Client: The target is a DUF1311 domain-containing protein from Boseongicola sp.: MRFLLILALGFLSPFPVKADALLLEDFAVFQGVSDVSKNATGRAEIVACLQGTKTPRSCIGLLVRSCEDDAVACEAREASIWEHYGYDIYLALRRSLGGPDWIDEAHRRIGAEMVARCETASNEAVTSCQLREAAGRALDLRFALVAP

The starting antibody Fv is: VH: EVKLHQSGAELVNPGASVKISCKAPGYLDVADVIEWVKQRPGHGLEWIGEILPMLGITNYNEKFKDKATFTADTSSNTAYMQLSSLTSDDSAVYYCAKLEFQYWGQGTTVTVSS VL: DIELTQSPSSMYASLGERVTITCKASQDIKNWLNWFQQKPGKSPKTLIYHANKLADGVPSRFSGSGSGQDYSLIISSLEFEDMGIYYCLQLKRFPLTFGGGTKLELK

Here is the predicted structure of the unmutated complex.
């Protein structure tokens, strides 16, 4: 069950991972430990939303909807929270599978693909793309982690 | 700062069992992994294993597979380790840790009387 | 199992001295290595994660370096509060394994 869901997330892509994905991965590692920092309240609100819904994608934009800053700042903040949450889920999934090299390689590859998609999406604000991509990935990983 | 709270010291007879608790300060999430570590006096650290409390998934160090059993009570956000068939080699300080060992409990001393 | 060999097993150092502690893995662990400090009677405290990332609240005089099989913890200018035992841990493969420790004492 979980293995098939991981394949559906594209973890077995044949293309090499870009250096920018490694930096993004490192950024998430830096921020993952500090989720008890400035972003801890927002993380807790998102987690509570996910625990109380049958439609997890409805939790995307939760913090943006109550945010009093401009749209770019609000989206960037929530995207960062989803990115760190997704990274923590990846770590847990990695542990549940015994730490195989392919999951680490796939994680880097998917990160590079996310960055590339948002840099080439000329008809959309970069922060809107980042929010959608980071939240979507976190939810896909969460579904894979919790699946029977 | 996130800190884990462990149950108090135990003095037990050989052959007995002991159950050590490890309570997270907030709610456990599906991504939480609780690690268990042994430290004997004058010795280093040994990884016993881990549990994903919300999922009931466990990974044991083969060395401790017949010694330790991990459980969790998700309603109280508490993980447990039971040590069975205690011998003097089991006298140690036992730690729990979370988030890839970035947060540690205060330790629980187990003393097995000889 | 992945074996971690720490060097030295113990050392004395003076205040203000640069201290380097090494951890050698029996195979490539791809930066899945943490460093901890433990003071007498206390829990371990994380200093460095993922080989070279400084944990929250840890003084900047601590740093980590290395890759592959060879890793180092560096204290740029030793302070009195840095006395204790230092451990490395690999998180690459089960079972997770710790180094044997390095006891750091004031000269």
């Amino acid at each position: 069950m979980r293995f098939l869901l991981i394949l559906a997330l594209g973890f077995l892509s044949p293309f090499p991972v870009k250096a920018d994905a490694l930096l993004l991965e490192d950024f998430a590692v830096f921020q993952g430990v500090s989720d008890v920092s400035k972003n801890a309240t927002g993380r807790a609100e998102i987690v509570a939303c996910l625990q109380g819904t049958k439609t997890p994608r409805s939790c995307i934009g939760l913090l943006v909807r109550s945010c009093e800053d401009d749209a770019v700042a609000c989206e960037a903040r929530e995207a960062s929270i989803w990115e760190h949450y997704g990274y923590d889920i990846y770590l847990a999934l990695r542990r549940s599978l015994g730490g195989p090299d392919w999951i680490d390689e796939a994680h880097r590859r998917i990160g590079a693909e996310m960055v590339a998609r948002c840099e080439t999406a000329s008809n959309e604000a970069v922060t809107s793309c980042q929010l959608r991509e980071a939240a979507g990935r976190a939810l896909d990983l969460r579904f894979a982690l919790v699946a029977p | 700062e996130v800190k884990l709270h462990q149950s108090g010291a135990e003095l037990v007879n050989p052959g007995a069992s002991v159950k050590i608790s490890c309570k997270a300060p907030g709610y456990l999430d599906v991504a939480d992994v609780i690690e268990w570590v042994k430290q004997r006096p004058g010795h280093g650290l040994e990884w016993i294993g881990e549990i994903l409390p919300m999922l009931g998934i466990t990974n044991y160090n083969e060395k401790f597979k017949d010694k330790a059993t991990f459980t969790a009570d998700t309603s109280s956000n508490t993980a447990y380790m039971q040590l069975s068939s205690l011998t003097s080699d089991d006298s140690a300080v036992y730690y729990c840790a979370k988030l890839e060992f970035q947060y540690w409990g205060q330790g629980t001393t187990v003393t097995v009387s000889s | 199992d992945i074996e971690l060999t720490q060097s030295p097993s113990s050392m004395y150092a003076s205040l203000g001295e640069r201290v380097t502690i090494t951890c050698k893995a029996s195979q490539d662990i791809k930066n899945w290595l943490n460093w901890f400090q433990q003071k007498p009677g206390k829990s371990p405290k994380t200093l460095i994660y993922h080989a070279n990332k400084l944990a929250d609240g840890v003084p900047s005089r601590f740093s980590g370096s290395g890759s592959g099989q060879d890793y180092s913890l560096i204290i740029s200018s030793l302070e009195f509060e840095d006395m204790g035992i230092y451990y490395c841990l690999q998180l690459k493969r089960f079972p997770l394994t710790f180094g044997g420790g390095t006891k750091l004492e004031l000269k």

Where do they meet?

Consultant: On a largely helical surface. Numbering sequentially along each chain, target Arg95 pairs with heavy-chain Glu35, Glu50 and Glu100, while target Leu91, Leu145 and Val146 offer hydrophobic packing. The light chain meets target Arg94, Asp101 and Asp104. All structures and binding effects here are a prediction model's plausible guesses, not measurements.

Client: Does the first round, heavy-chain aspartate 29 to glycine with light-chain tyrosine 49 to histidine and leucine 96 to valine, make the antibody stickier?

Consultant: No, it is predicted to be far less sticky. Glycine gives up the aspartate's packing against target Val47 and Tyr85 and its hydrogen bond to Tyr85. Histidine loses the tyrosine's hydrogen bonds to the target backbone at Val29 and Phe30. Valine, like leucine, only grazes target Arg95, which loses its salt bridge to heavy-chain Glu100. The starting design remains the baseline.

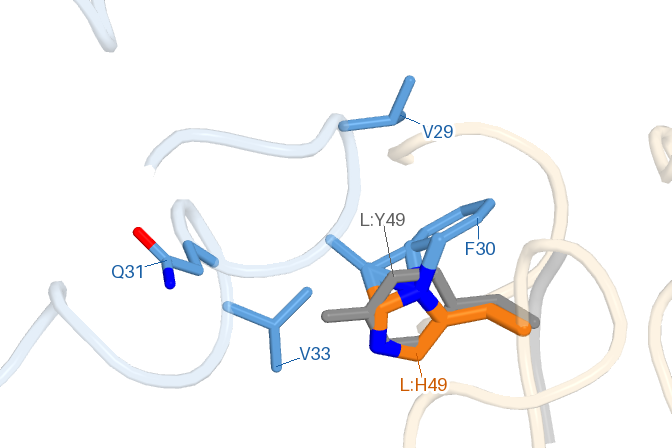
Light-chain tyrosine 49 (gray, old) to histidine (orange, new), with target Val29, Phe30 and Gln31 in blue. The close-ups each come from a single predicted structure, whose polar contacts are dashed; only those that persist from model to model count as bonds in the text.

Client: How would you describe the impact of heavy-chain aspartate 29 to valine, glutamate 100 to methionine and tyrosine 103 to leucine?

Consultant: Strongly negative, the predictions say. No reliable arrangement of the complex emerges, so the new contacts are unknown. Removing the acids that engage target Tyr85 and Arg95 may contribute, as may losing the ring beside target Val36.

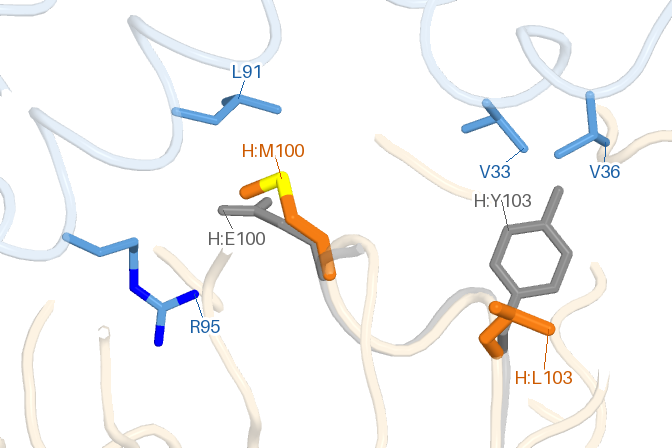
Heavy-chain glutamate 100 to methionine and tyrosine 103 to leucine, overlaid on the earlier pose near target Val36, Leu91 and Arg95.

Client: How would binding shift with heavy-chain aspartate 29 to tyrosine and glutamate 35 to aspartate?

Consultant: It is expected to weaken greatly. Again the antibody cannot be placed with confidence. Tyrosine might crowd target Val47 and Tyr85, and the shorter acid might not reach target Arg95.

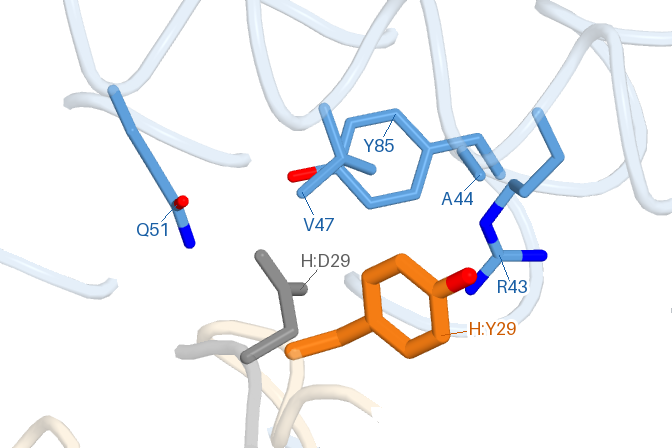
Heavy-chain aspartate 29 to tyrosine, overlaid on the earlier pose near target Val47 and Tyr85.

Client: Is heavy-chain valine 33 to isoleucine with light-chain tryptophan 32 to phenylalanine a neutral change?

Consultant: No, it's predicted to be beneficial, and both enter the baseline. Isoleucine, one carbon larger, keeps target Ala92 and also reaches Arg95. Phenylalanine stays against target Arg94 and Asp104 but leaves Leu91, while light-chain Arg93 gains a salt bridge to target Asp101. Either replacement could be responsible.

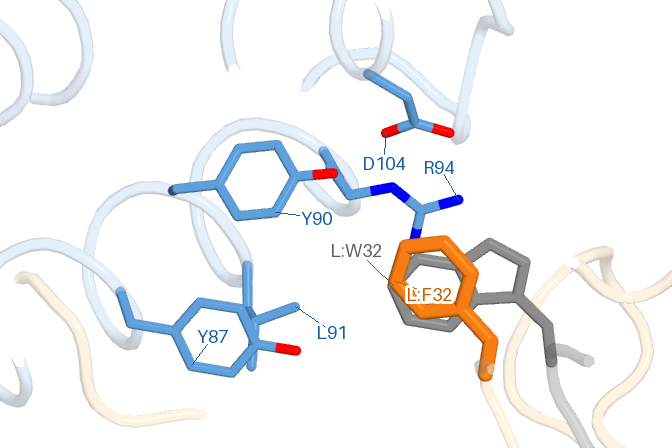
Light-chain tryptophan 32 to phenylalanine, with target Leu91, Arg94 and Asp104.

Client: Do heavy-chain alanine 31 to valine and isoleucine 57 to lysine, with light-chain lysine 92 to leucine, make it stickier?

Consultant: Yes, stickier as modelled, and all three carry forward. Valine extends alanine's contact with target Ile89 to Tyr85 and Asp88. The new lysine still rests on target Ser96 and adds a hydrogen bond to its backbone. Leucine sacrifices salt bridges to target Asp101 and Asp104, but keeps the backbone hydrogen bond to Arg94 and may relieve charge repulsion there.

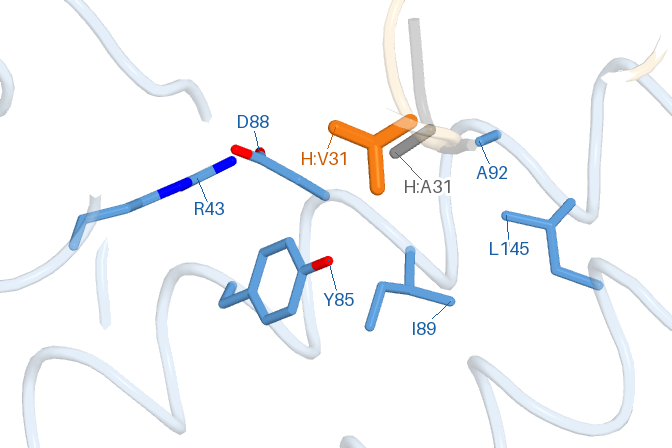
Heavy-chain alanine 31 to valine, with target Tyr85, Asp88 and Ile89.

Client: What is the impact of heavy-chain valine 30 to proline and glutamate 100 to aspartate, with light-chain leucine 92 to tyrosine?

Consultant: Very negative, by prediction. The antibody shifts, and proline retains target Val146 but loses Arg142 and Leu145. Aspartate still touches target Leu91 but forms no salt bridge to Arg95, plausibly because it is too short. New contacts, including the tyrosine's hydrogen bond to target Asp101, apparently cannot compensate.

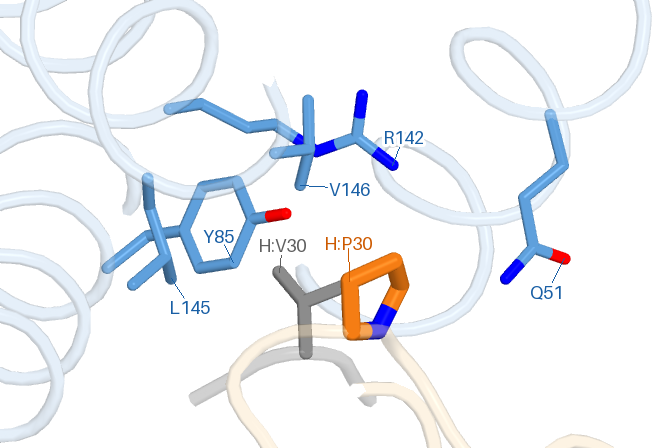
Heavy-chain valine 30 to proline, with target Arg142, Leu145 and Val146.

Client: How would binding respond to heavy-chain tyrosine 27 to leucine and light-chain phenylalanine 94 to leucine?

Consultant: Predicted binding hardly shifts, so the baseline stands. The tyrosine has no lasting contact, and its successor only brushes target Gln51. The light-chain leucine loses most of the ring's packing against target Arg95 and Gly98; the contacts don't explain why that is tolerated.

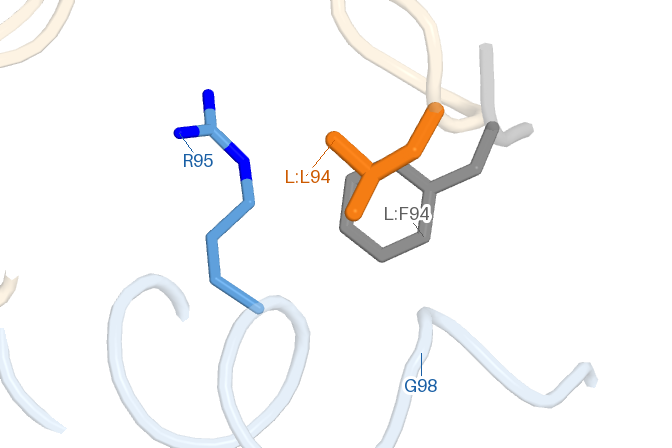
Light-chain phenylalanine 94 to leucine, with target Arg95 and Gly98.

Client: Is it neutral to combine heavy-chain tyrosine 27 to leucine, leucine 28 to threonine and glutamate 50 to methionine with light-chain asparagine 31 to glycine?

Consultant: No, it's computed to be beneficial, and all four join the baseline. Methionine trades a salt bridge for packing against target Arg95, which plausibly has enough countercharge from heavy-chain Glu35 and Glu100. The threonine's backbone hydrogen-bonds to target Gln51, while the new leucine and glycine make little or no contact. The antibody also repositions, bringing heavy-chain Lys57 to the target backbone at Leu145 and Ala147. No single replacement can take the credit.

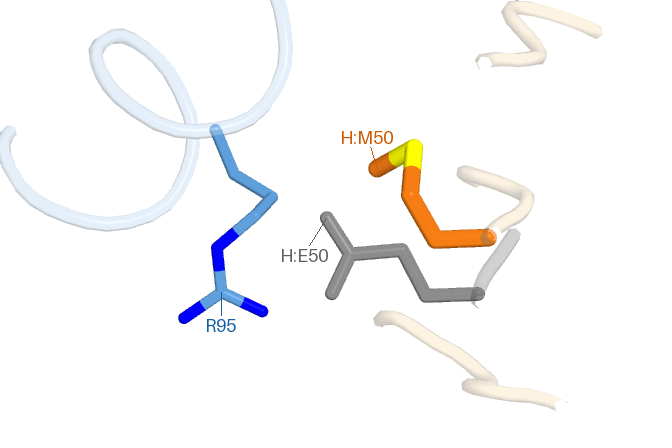
Heavy-chain glutamate 50 to methionine, with target Arg95.

Client: Is it stickier with heavy-chain leucine 55 to phenylalanine and asparagine 59 to proline, plus light-chain phenylalanine 32 to leucine?

Consultant: No, far less sticky in the predictions. The baseline's light-chain ring lies against target Leu22, Leu23 and Leu91, whereas leucine holds only Leu22. Proline cannot donate the asparagine's hydrogen bond to the target Ser96 backbone. The heavy-chain phenylalanine meets target Leu145 and Val146, as its predecessor does.

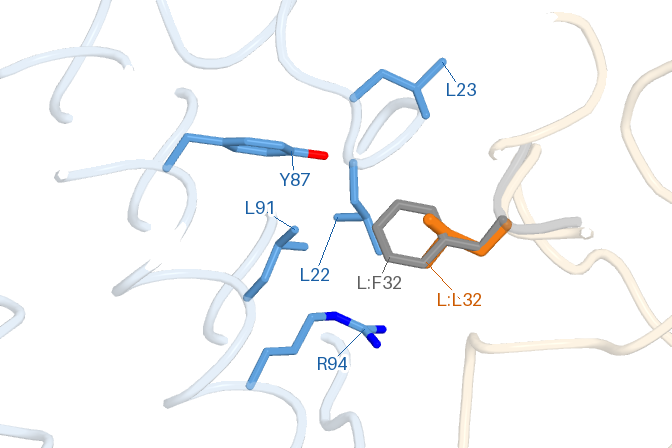
Light-chain phenylalanine 32 to leucine, with target Leu22, Leu23 and Leu91.

Client: How would you describe a round with light-chain lysine 53 to isoleucine and leucine 92 to tyrosine?

Consultant: Negative, as computed. Uncharged isoleucine forfeits the salt bridge to target Glu25. Tyrosine settles against target Ala21 and Arg94, but without the leucine's Leu22 contact or backbone hydrogen bond to Arg94. Light-chain Lys30 also lets go of target Leu22 and Asp101.

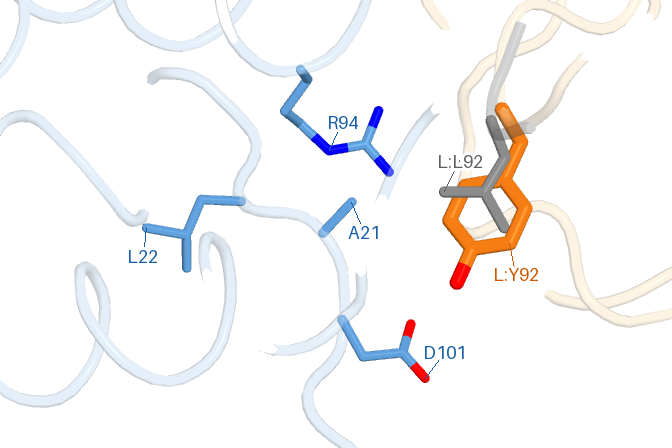
Light-chain leucine 92 to tyrosine, with target Ala21, Leu22 and Arg94.

Client: How would binding shift with heavy-chain methionine 50 to glutamate and lysine 57 to threonine, plus light-chain phenylalanine 32 to tryptophan and leucine 92 to lysine?

Consultant: It is expected to weaken. Threonine loses the hydrogen bonds to target Leu145 and Ala147, and tryptophan exchanges target Leu22 and Leu23 for Tyr90 and Arg94. Glutamate regains its salt bridge to target Arg95, and lysine pairs with target Asp101 and Asp104, though beside positively charged Arg94. Those charge pairs seem insufficient to cover the losses.

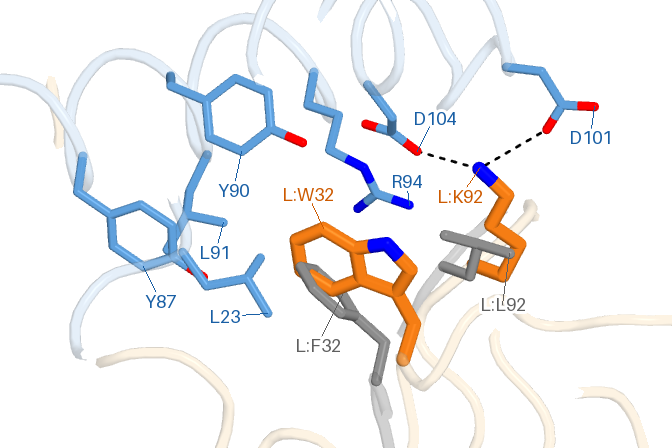
Light-chain phenylalanine 32 to tryptophan and leucine 92 to lysine, with target Leu91, Arg94 and Asp101.

Client: Are heavy-chain isoleucine 33 to valine and lysine 57 to isoleucine, with light-chain phenylalanine 32 to tryptophan, neutral?

Consultant: No, together they're predicted to be detrimental. Valine leaves target Ala92 and only skims Arg95. The new isoleucine rests on target Ser96, its side chain unable to make lysine's hydrogen bonds. Tryptophan again abandons target Leu22 and Leu23, suggesting that phenylalanine fits this patch better.

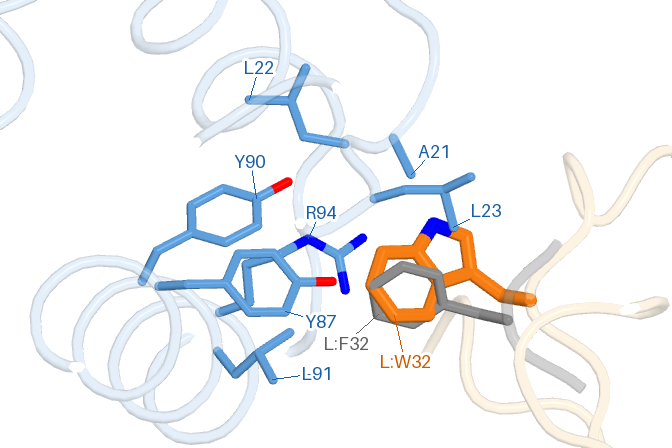
Light-chain phenylalanine 32 to tryptophan, with target Leu22, Leu23, Leu91 and Arg94.

Client: Do heavy-chain valine 30 to threonine and leucine 55 to isoleucine, with light-chain leucine 91 to tryptophan, make it stickier?

Consultant: No, less sticky as modelled. The more polar threonine loses target Leu145, while isoleucine preserves the leucine's contacts. Tryptophan gains packing against target Leu91, but heavy-chain Glu100 loses both that residue and its salt bridge to target Arg95, perhaps displaced by the large ring.

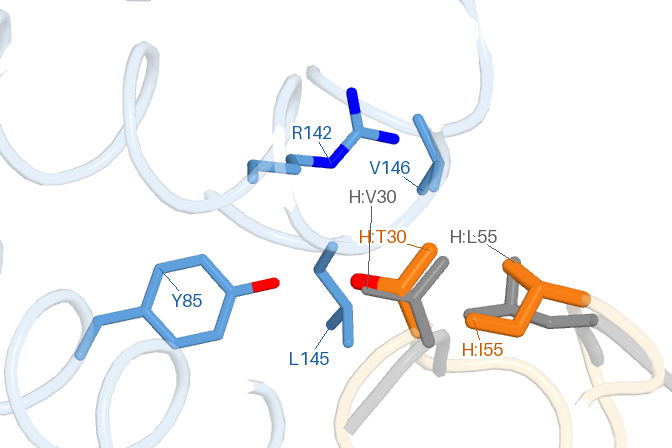
Heavy-chain valine 30 to threonine and leucine 55 to isoleucine, with target Leu145 and Val146.

Client: What is the impact of heavy-chain methionine 50 to glutamate and leucine 52 to isoleucine, with light-chain glycine 31 to asparagine and phenylalanine 94 to leucine?

Consultant: The prediction is strongly negative. Glutamate restores a salt bridge to target Arg95, but isoleucine loses the packing against target Ser96. The new leucine gives up target Arg95 and a backbone hydrogen bond with Gly98. Asparagine, like glycine, scarcely meets target Leu23. Since light-chain Leu94 is tolerated in an earlier round, the combination or the shifted pose may matter.

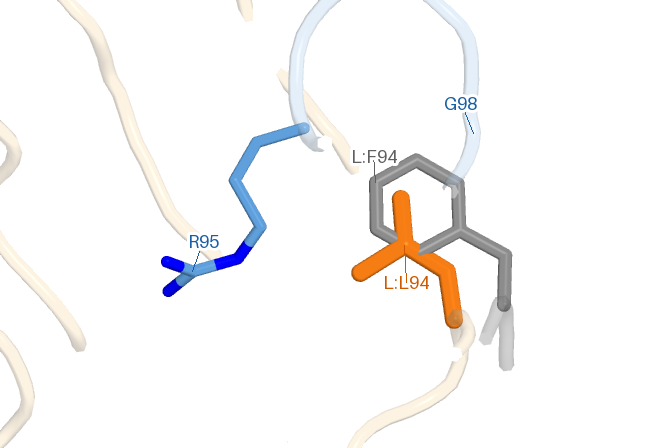
Light-chain phenylalanine 94 to leucine, beside target Arg95 and Gly98.

Client: How would binding move with heavy-chain leucine 27 to tyrosine and valine 30 to proline, plus light-chain lysine 53 to isoleucine and leucine 92 to lysine?

Consultant: It is predicted to weaken sharply. Tyrosine stays clear of the target, proline again loses target Leu145, and isoleucine drops the salt bridge to target Glu25. The new lysine pairs with target Asp101, but loses Leu22 and puts positive charge beside Arg94.

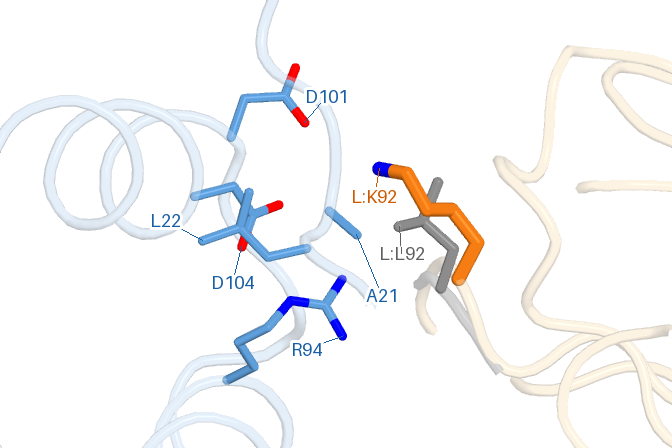
Light-chain leucine 92 to lysine, with target Leu22, Arg94 and Asp101.

Client: Which design is best overall?

Consultant: The baseline from round eight, which has a confidently modelled interface and is predicted to bind far better than the start. It carries heavy-chain Leu27, Thr28, Val31, Ile33, Met50 and Lys57, and light-chain Gly31, Phe32 and Leu92.

Its sequence is: VH: EVKLHQSGAELVNPGASVKISCKAPGLTDVVDIIEWVKQRPGHGLEWIGMILPMLGKTNYNEKFKDKATFTADTSSNTAYMQLSSLTSDDSAVYYCAKLEFQYWGQGTTVTVSS VL: DIELTQSPSSMYASLGERVTITCKASQDIKGFLNWFQQKPGKSPKTLIYHANKLADGVPSRFSGSGSGQDYSLIISSLEFEDMGIYYCLQLLRFPLTFGGGTKLELK

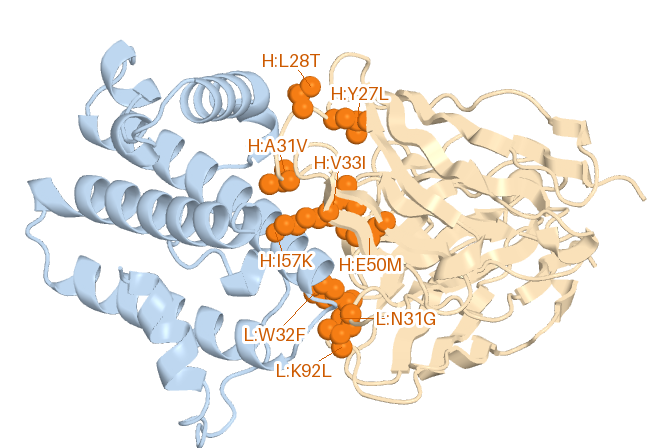
The final complex, with the target pale blue, the antibody pale orange and side chains differing from the start as orange spheres.

Client: What does this target want from a binder?

Consultant: Replacements always come in groups here, so individual preferences are inferences. The predictions favor surrounding target Arg95 with two long acids, heavy-chain Glu35 and Glu100, and nonpolar packing from heavy-chain Ile33 and Met50 and light-chain Phe94.

They favor hydrophobic side chains on the target's greasy patches: heavy-chain Val30 and Leu55 at target Leu145 and Val146, heavy-chain Val31 at target Ile89, and light-chain Phe32 and Leu92 around target Leu22. Polar partners complete the site: heavy-chain Asp29 for target Tyr85, heavy-chain Lys57 and Asn59 for the target backbone, and light-chain Lys53 for target Glu25.

They disfavor combinations that remove those polar partners, shorten the two glutamates, put proline or threonine at heavy-chain 30, resize light-chain Phe32, or place tryptophan at light-chain 91 or lysine or tyrosine at light-chain 92.